Designing a nanobody against phosphoribosyl-ATP pyrophosphatase

The site on this target, a phosphoribosyl-ATP pyrophosphatase from Chloroflexota, posed a mixed chemical problem. One helical face placed acidic side chains among basic and aliphatic ones, while a loop with exposed backbone lay beside tyrosines and a small hydrophobic patch. A binder had to cover the nonpolar surface while satisfying the polar groups around it. All structures and binding outcomes here were computed, and none was measured experimentally.

Target sequence: MLDELFAVIRDRQRELPEGSYTAQLLNEGIGRIAQKVIEEAGETAIAAVQGNQEHLPKEVADLLYHTLVLLAASGVTPQSVYDELRERRA

Starting nanobody: QVQLQESGGGLVQAGGSLRLSCAASGTIDSSDDMGWYRQAPGKEREFVATISRSGIANYADSVKGRFTISRDNAKNTVYLQMNSLKPEDTAVYYCAVFASGPYGWNYWGQGTQVTVSS

In silico complex, binder last:
């Protein structure tokens, strides 16, 4: 799931199609992407505090998506994040 | 399909204020952000402000403390209150709606001119 999403983000990064949300974010650069990550984290927290179980998954999905855009812009793969999480289990 | 109509631009003296409005028609997803970008003559279009459906706002450093973005979800309208205007704020201001996601699409208005005289 997340690897497939990342592959789509990488395609957008390579192609930069006109009108694409992902392409626009990548063109605006890391600072703008970082702002979106913070915003979606805030939306996630708000949805959770309000007990909005219907909306919370949508905000978490947006947070995950924007985090993957941040990784792509930074030249980092999701695998590196999975490896870090696995290491912490040991 | 989303159509956007800006209003409220004009000529104002430095130190003055203007309030921009942008009404969106068509279907807007509850997760869509709305916002404002601007383009000065000879410059690239630049980010000014965005606001989420729940009211989380983000601002460019150049406008923080002077501009305030707000939205009325019942009217699908976004507002930009511009105070303490400077000649450097002179630009065409574009309203935008951002359909987030890997398959998301951005929608833009026609723009409204803001001119700040010294």
């Amino acid at each position: 799931m997340l690897d497939e999403l990342f592959a789509v983000i990488r395609d957008r990064q390579r192609e930069l199609p006109e009108g694409s949300y992902t392409a626009q974010l990548l063109n605006e650069g890391i600072g703008r992407i970082a702002q979106k990550v913070i915003e979606e984290a805030g939306e996630t927290a708000i949805a959770a505090v309000q007990g909005n179980q219907e909306h919370l998954p949508k905000e978490v999905a947006d947070l995950l998506y924007h985090t993957l855009v941040l990784l792509a812009a930074s030249g980092v793969t999701p695998q590196s994040v999975y490896d870090e999480l696995r290491e912490r289990r040991a | 399909q989303v159509q956007l109509q800006e209003s409220g631009g004009g000529l104002v003296q430095a130190g003055g204020s203007l309030r921009l409005s942008c009404a969106a028609s068509g279907t807007i997803d509850s997760s869509d952000d709305m916002g404002w970008y601007r383009q000065a003559p000879g410059k690239e279009r630049e980010f000014v402000a965005t606001i989420s459906r729940s009211g989380i706002a983000n601002y460019a450093d150049s406008v923080k403390g002077r501009f305030t973005i707000s939205r009325d979800n019942a009217k699908n309208t976004v507002y930009l209150q511009m105070n303490s205007l400077k000649p450097e704020d002179t630009a065409v201001y574009y309203c935008a709606v951002f359909a987030s996601g890997p398959y998301g699409w951005n929608y833009w208005g026609q723009g409204t001119q803001v001119t700040v005289s010294s």

Numbering is sequential along each chain, with no antibody scheme applied. In the starting nanobody, the first working design, CDR2 lay against target E39, G42 and E43. CDR3 ran past target G19 and Y21 and reached L5, V8 and Y65.

The first mutant changed S to K at position 54 and A to Q at position 99, and predicted binding stayed about the same. In CDR2, lysine replaced a hydrogen bond to target E43 with simple packing, forming no salt bridge despite its opposite charge. In CDR3, glutamine only grazed target Y21, as alanine had. Neither change was kept.

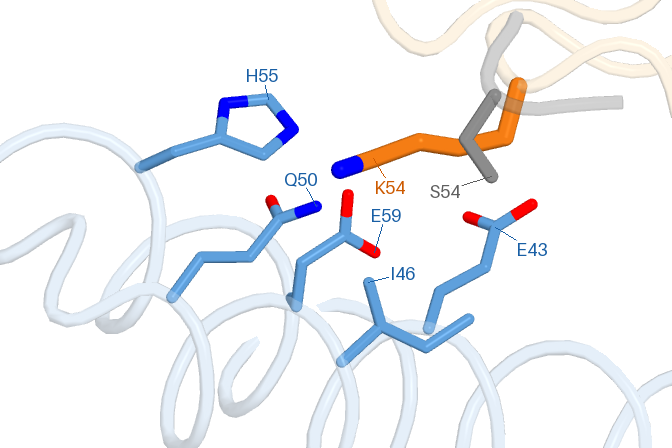
S to K at position 54, with the old side chain gray, the new one orange and target residues, including E43 and E59, blue. Here and below, any dashes link polar atoms that lie close in one sampled model; some don't hold up in repeat predictions, and the text doesn't count them.

Changing D to S at position 33 and I to M at position 56 also left the modelled interaction much as it was. Serine gave up CDR1's salt bridge to target K36 but removed a negative charge near target E39 and E40, effects that may have cancelled. Methionine covered the same helical patch as isoleucine. The starting design remained in place.

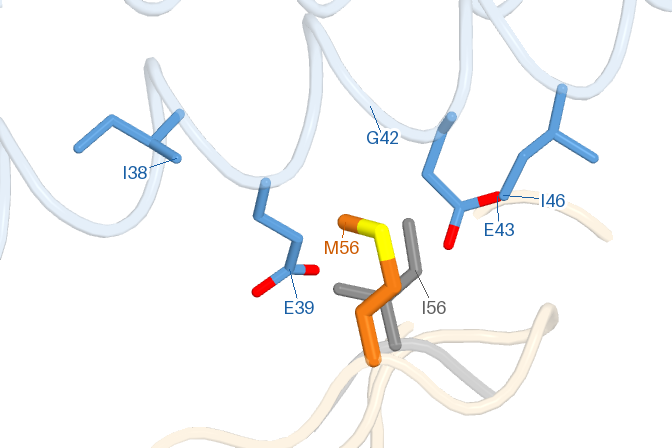
I to M at position 56, beside target E39, G42 and E43.

S to T at position 100 with G to F at position 104 was predicted to impair binding and was dropped. Serine had rested against target Y21, and glycine had paired with that residue through a backbone hydrogen bond. The mutant could not be placed reliably. A large ring may have been hard to accommodate at that close backbone approach, though neither change was tested alone.

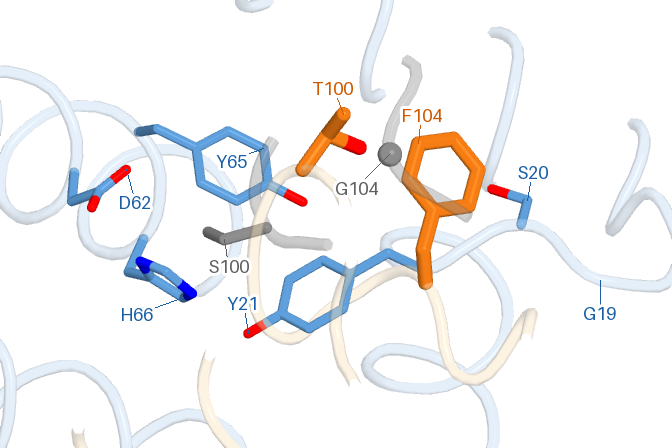
The changes at positions 100 and 104, laid onto the earlier pose near target G19, Y21 and Y65.

With F to L at position 98 and G to L at position 104, the modelled interaction got weaker. Both original CDR3 residues had engaged target Y21, one by packing and the other through its backbone. No dependable pose emerged for this discarded mutant, but losing the glycine was again a plausible cause.

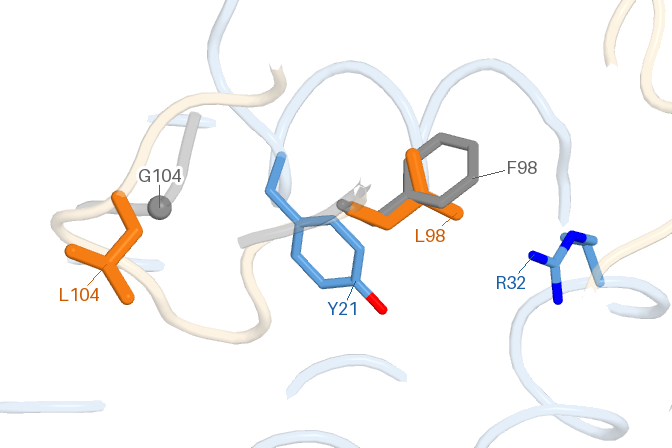
Leucine substitutions at positions 98 and 104, with target Y21 and R32.

I to W at position 56 with S to P at position 100 was predicted to improve binding. Tryptophan kept the packing against target E39, G42 and E43 and extended it to I46. A glycine in a helix leaves a shallow hollow, which may have suited the flat indole. Proline stayed against target Y21 and may have stiffened CDR3, while the backbone of binder Y59 gained a hydrogen bond to target Q35. The pair shared the credit and entered the working design.

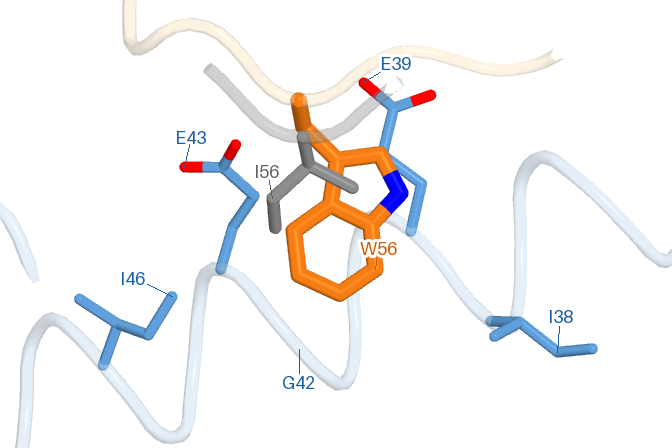
I to W at position 56, with target E39, G42, E43 and I46.

Y to L at position 103 and N to M at position 106 made little difference to predicted binding and were not retained. Methionine preserved the backbone bond to target G19 and added packing against G19 and Q24. Leucine, however, lost contact with target V8, and binder P102 lost its hold on target V8 and R12. Gains in one part of CDR3 may have offset losses in another.

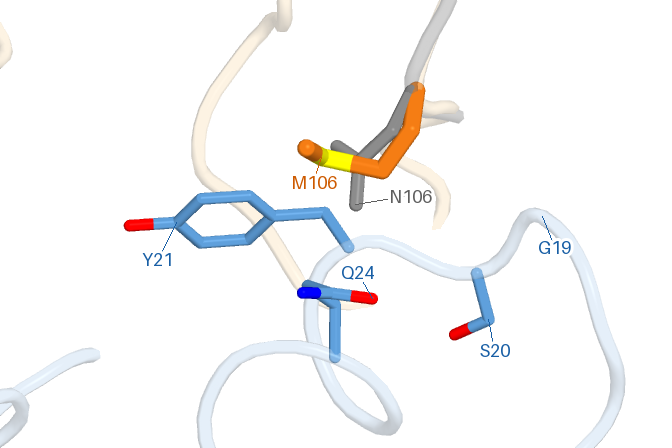
N to M at position 106, near target G19, Y21 and Q24.

The next mutant, S to N at position 54 with Y to W at position 103, roughly matched the working design in modelled strength. Asparagine lost the hydrogen bond to target E43, while tryptophan leaned on target V8 as tyrosine had. This suggested that the serine's bond was dispensable. Both changes were set aside.

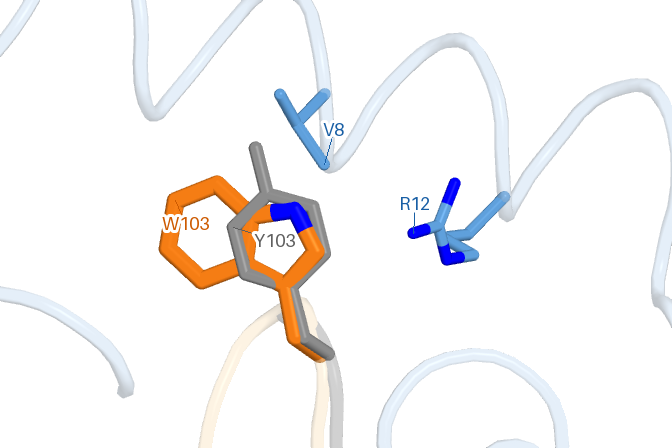
Y to W at position 103, with target V8 and R12.

After Y to F at position 103 and W to Y at position 105, predicted binding held level, and the working design stood. Phenylalanine still met target V8, so that contact did not need a hydroxyl. The smaller ring at position 105 covered target G19 but no longer E18 or S20, with no evident net cost.

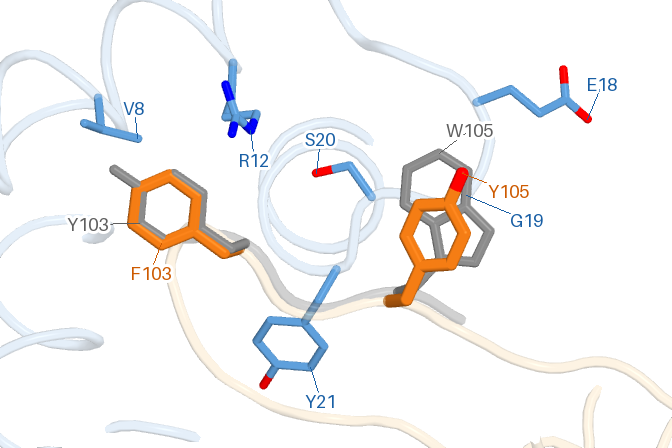
The aromatic swaps at positions 103 and 105, with target V8, E18, G19 and S20.

S to K at position 54 with P to M at position 102 made the modelled interaction much weaker. Proline had nestled against target L5, V8 and Y65, its backbone hydrogen-bonded to target R12. The rejected mutant had no reliable pose. Since the lysine had been tolerated in an earlier pairing, suspicion fell on the loss of proline's compact, rigid ring.

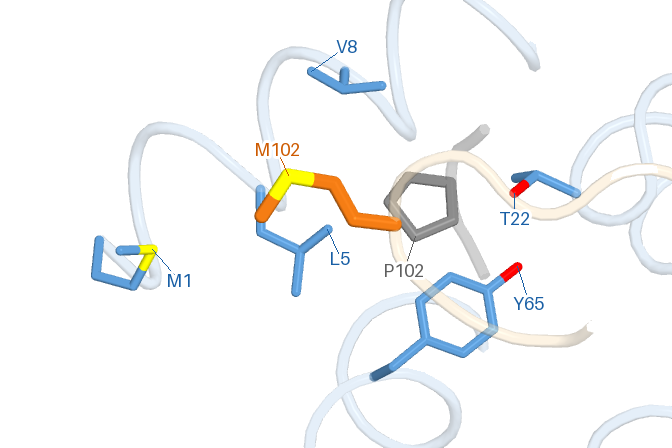
P to M at position 102, among target L5, V8 and Y65.

W to Y at position 56 and P to D at position 102 were predicted to impair binding severely and were discarded. The new contacts could not be established. The pair shrank the ring over target G42 and put a carboxylate where proline had met hydrophobic side chains, and either could have contributed.

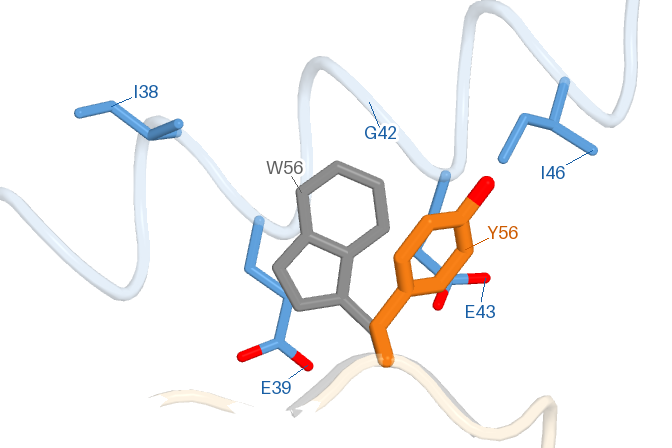
W to Y at position 56, laid onto the earlier pose beside target E39, G42 and E43.

Changing G to L at position 101 and P to M at position 102 greatly weakened the modelled interaction, so the working design stayed. The glycine backbone had hydrogen-bonded to target T22 and Y65, next to proline's hydrophobic contacts. The mutant's placement was uncertain, perhaps because larger residues could not reproduce the glycine-proline bend.

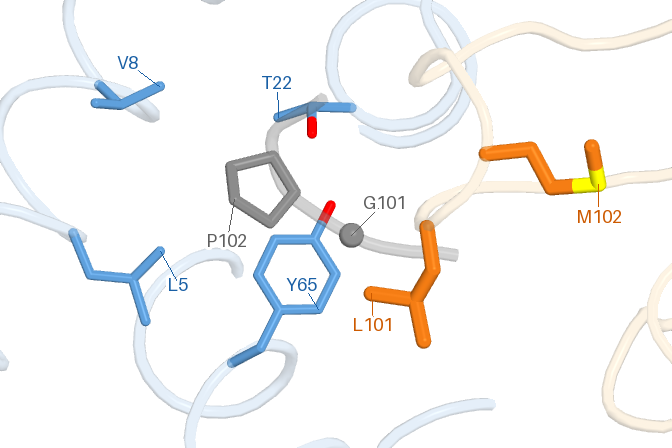
The changes at positions 101 and 102, laid onto the earlier pose with target L5, V8, T22 and Y65.

P to M at position 100 with W to H at position 105 left predicted binding essentially unchanged. Methionine stayed on target Y21 and also reached H66, while histidine traded broad coverage of the target loop for packing on G19 and a hydrogen bond to its backbone. Both positions appeared permissive, and neither change was adopted.

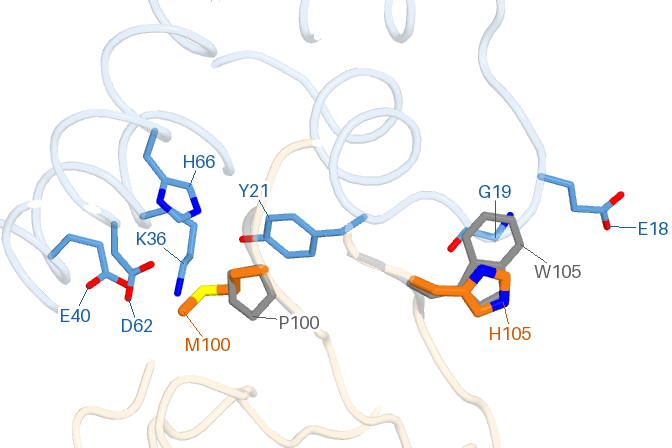
The changes at positions 100 and 105, near target G19, Y21 and H66.

With S to N at position 52 and W to Y at position 105, the modelled interaction got stronger. In CDR2, serine had hydrogen-bonded to target E43, whereas the longer amide bridged E39 and E43. Tyrosine again covered only target G19, and binder P102 slipped off target V8. Because this tyrosine had appeared in a neutral pair, asparagine was the likelier contributor, though it was not isolated. Both changes joined the working design.

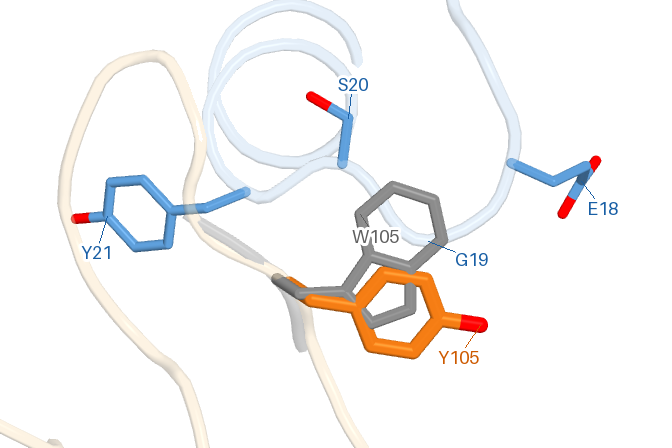
W to Y at position 105, beside target E18, G19 and S20.

N to H at position 58 and P to E at position 102 were predicted to impair binding and were not kept. Histidine hydrogen-bonded to target Q35 instead of E39, and binder N52 also lost its bond to E39. Glutamate retained proline's contacts but brought charge against target L5 and V8 and removed the ring's constraint. These costs may have outweighed a new salt bridge between binder R53 and target E59.

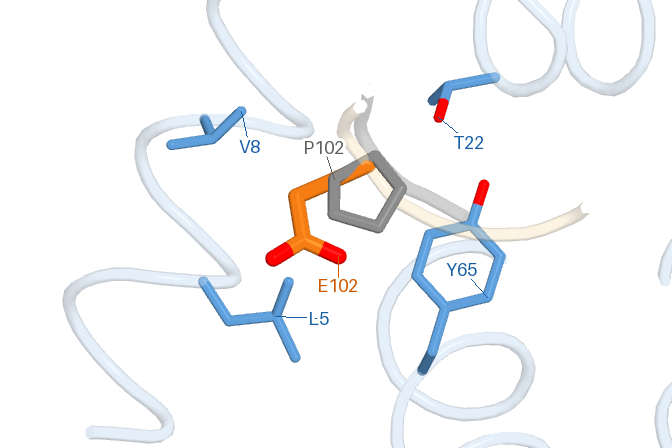
P to E at position 102, with target L5, V8, T22 and Y65.

W to G at position 56 with F to I at position 98 gave a far weaker modelled interaction and was dropped. No trustworthy pose was found. Glycine removed the whole side chain that had covered target I38, E39, G42 and E43, a plausible cause, although a branched isoleucine beside target Y21 could also have mattered.

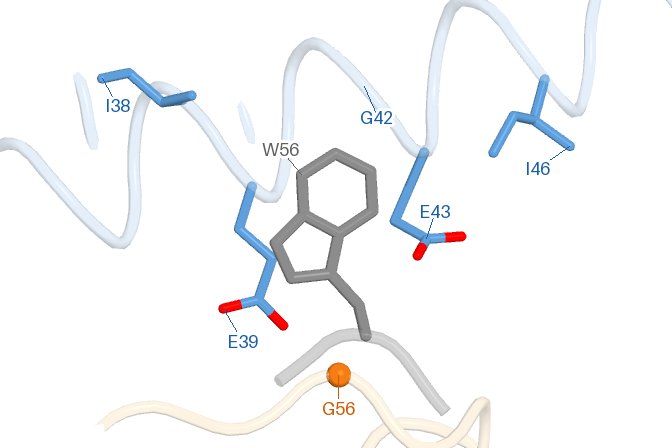
W to G at position 56, with target I38, E39, G42 and E43.

When G changed to N at position 101 and G to R at position 104, predicted binding fell sharply. The backbone hydrogen bonds to target T22, Y65 and Y21 disappeared, and the new residues merely brushed the surface. Side chains here probably kept CDR3 from settling close, and the working design kept its glycines.

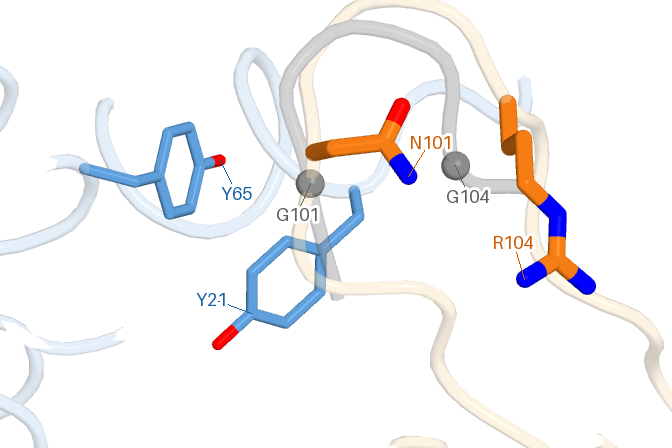
The changes at positions 101 and 104, beside target Y21 and Y65.

N to T at position 52 and F to L at position 98 had no clear effect on predicted binding. Threonine kept the hydrogen bond to target E43 but only packed against E39. Leucine took over the contact with target Y21, and binder P102 regained target V8. The asparagine bridge thus seemed replaceable in this pairing, but the working design was unchanged.

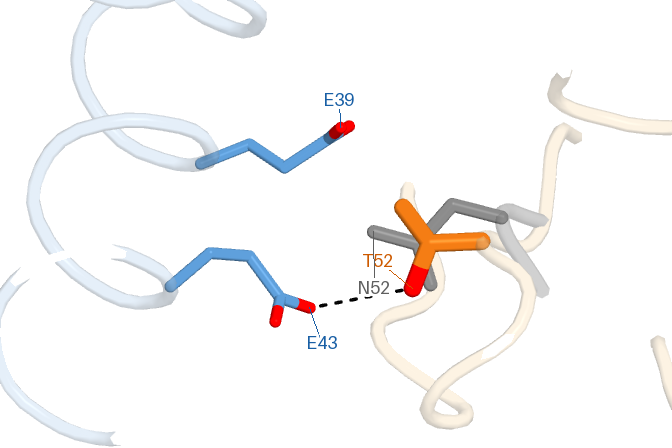
N to T at position 52, with target E39 and E43.

G to F at position 104 with N to T at position 106 made the modelled interaction much weaker and was rejected. Both backbone bonds, to target Y21 and G19, survived, and threonine hydrogen-bonded to target Q24. However, position 106 stopped packing on target Y21, and binder G101 lost its bond to target Y65. The loop may have been strained, but the contacts did not explain so large a loss.

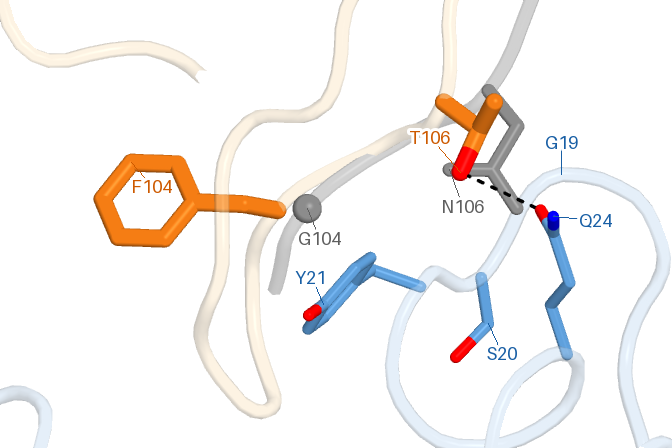
The changes at positions 104 and 106, near target G19, Y21 and Q24.

S to D at position 30 with F to L at position 98 was predicted to improve binding, and both changes were kept. Position 30, in CDR1, made no lasting target contact before or after. Leucine packed against target Y21 as phenylalanine had, and binder framework residue W108 gained contact with target Q24. These small differences did not clearly explain the gain, and neither change could be credited alone.

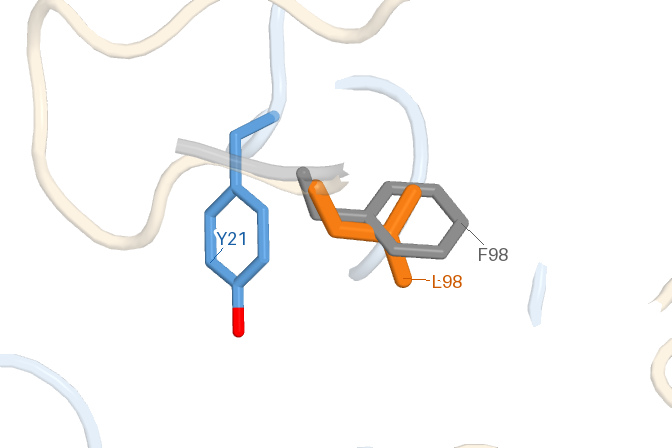
F to L at position 98, beside target Y21.

That mutant was the best design overall, carrying D30, N52, W56, L98, P100 and Y105. Its interface was modelled with confidence, and its predicted binding was far stronger than that of the starting nanobody.

Final sequence: QVQLQESGGGLVQAGGSLRLSCAASGTIDDSDDMGWYRQAPGKEREFVATINRSGWANYADSVKGRFTISRDNAKNTVYLQMNSLKPEDTAVYYCAVLAPGPYGYNYWGQGTQVTVSS

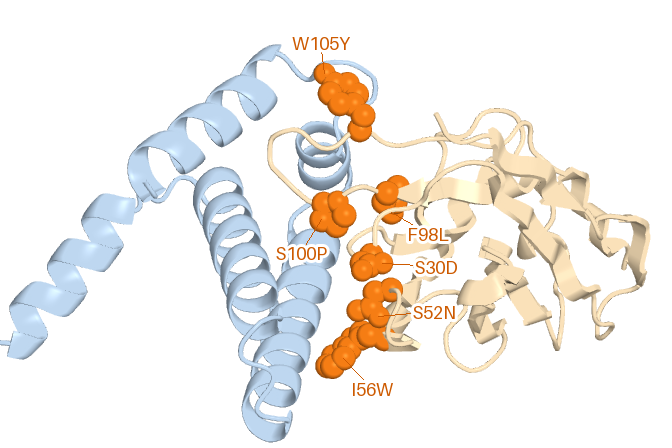
The final complex, with the target pale blue, the binder pale orange and side chains that differ from the start as orange spheres.

The predictions favored a binder whose CDR3 backbone could lie close to the target. That meant G101 bonding to target T22 and Y65, P102 against target L5, V8 and Y65, and G104 pairing with target Y21. Every mutant that replaced one of these binder residues was predicted to bind less well, although each carried a second change, so bulky or charged substitutions there were the main thing to avoid. There was more freedom nearby, with leucine or phenylalanine at position 98, proline or methionine at 100, and various aromatic rings at 103 and 105.

On the acidic helix, the predictions favored a large hydrophobic side chain at binder position 56, with tryptophan in the best design and glycine a choice to avoid. Around it, they favored neutral hydrogen-bond donors at positions 52 and 58, facing target E39 and E43. Simple charge matching, whether adding lysine at binder position 54 or removing aspartate at 33, brought no predicted gain in the pairs tried.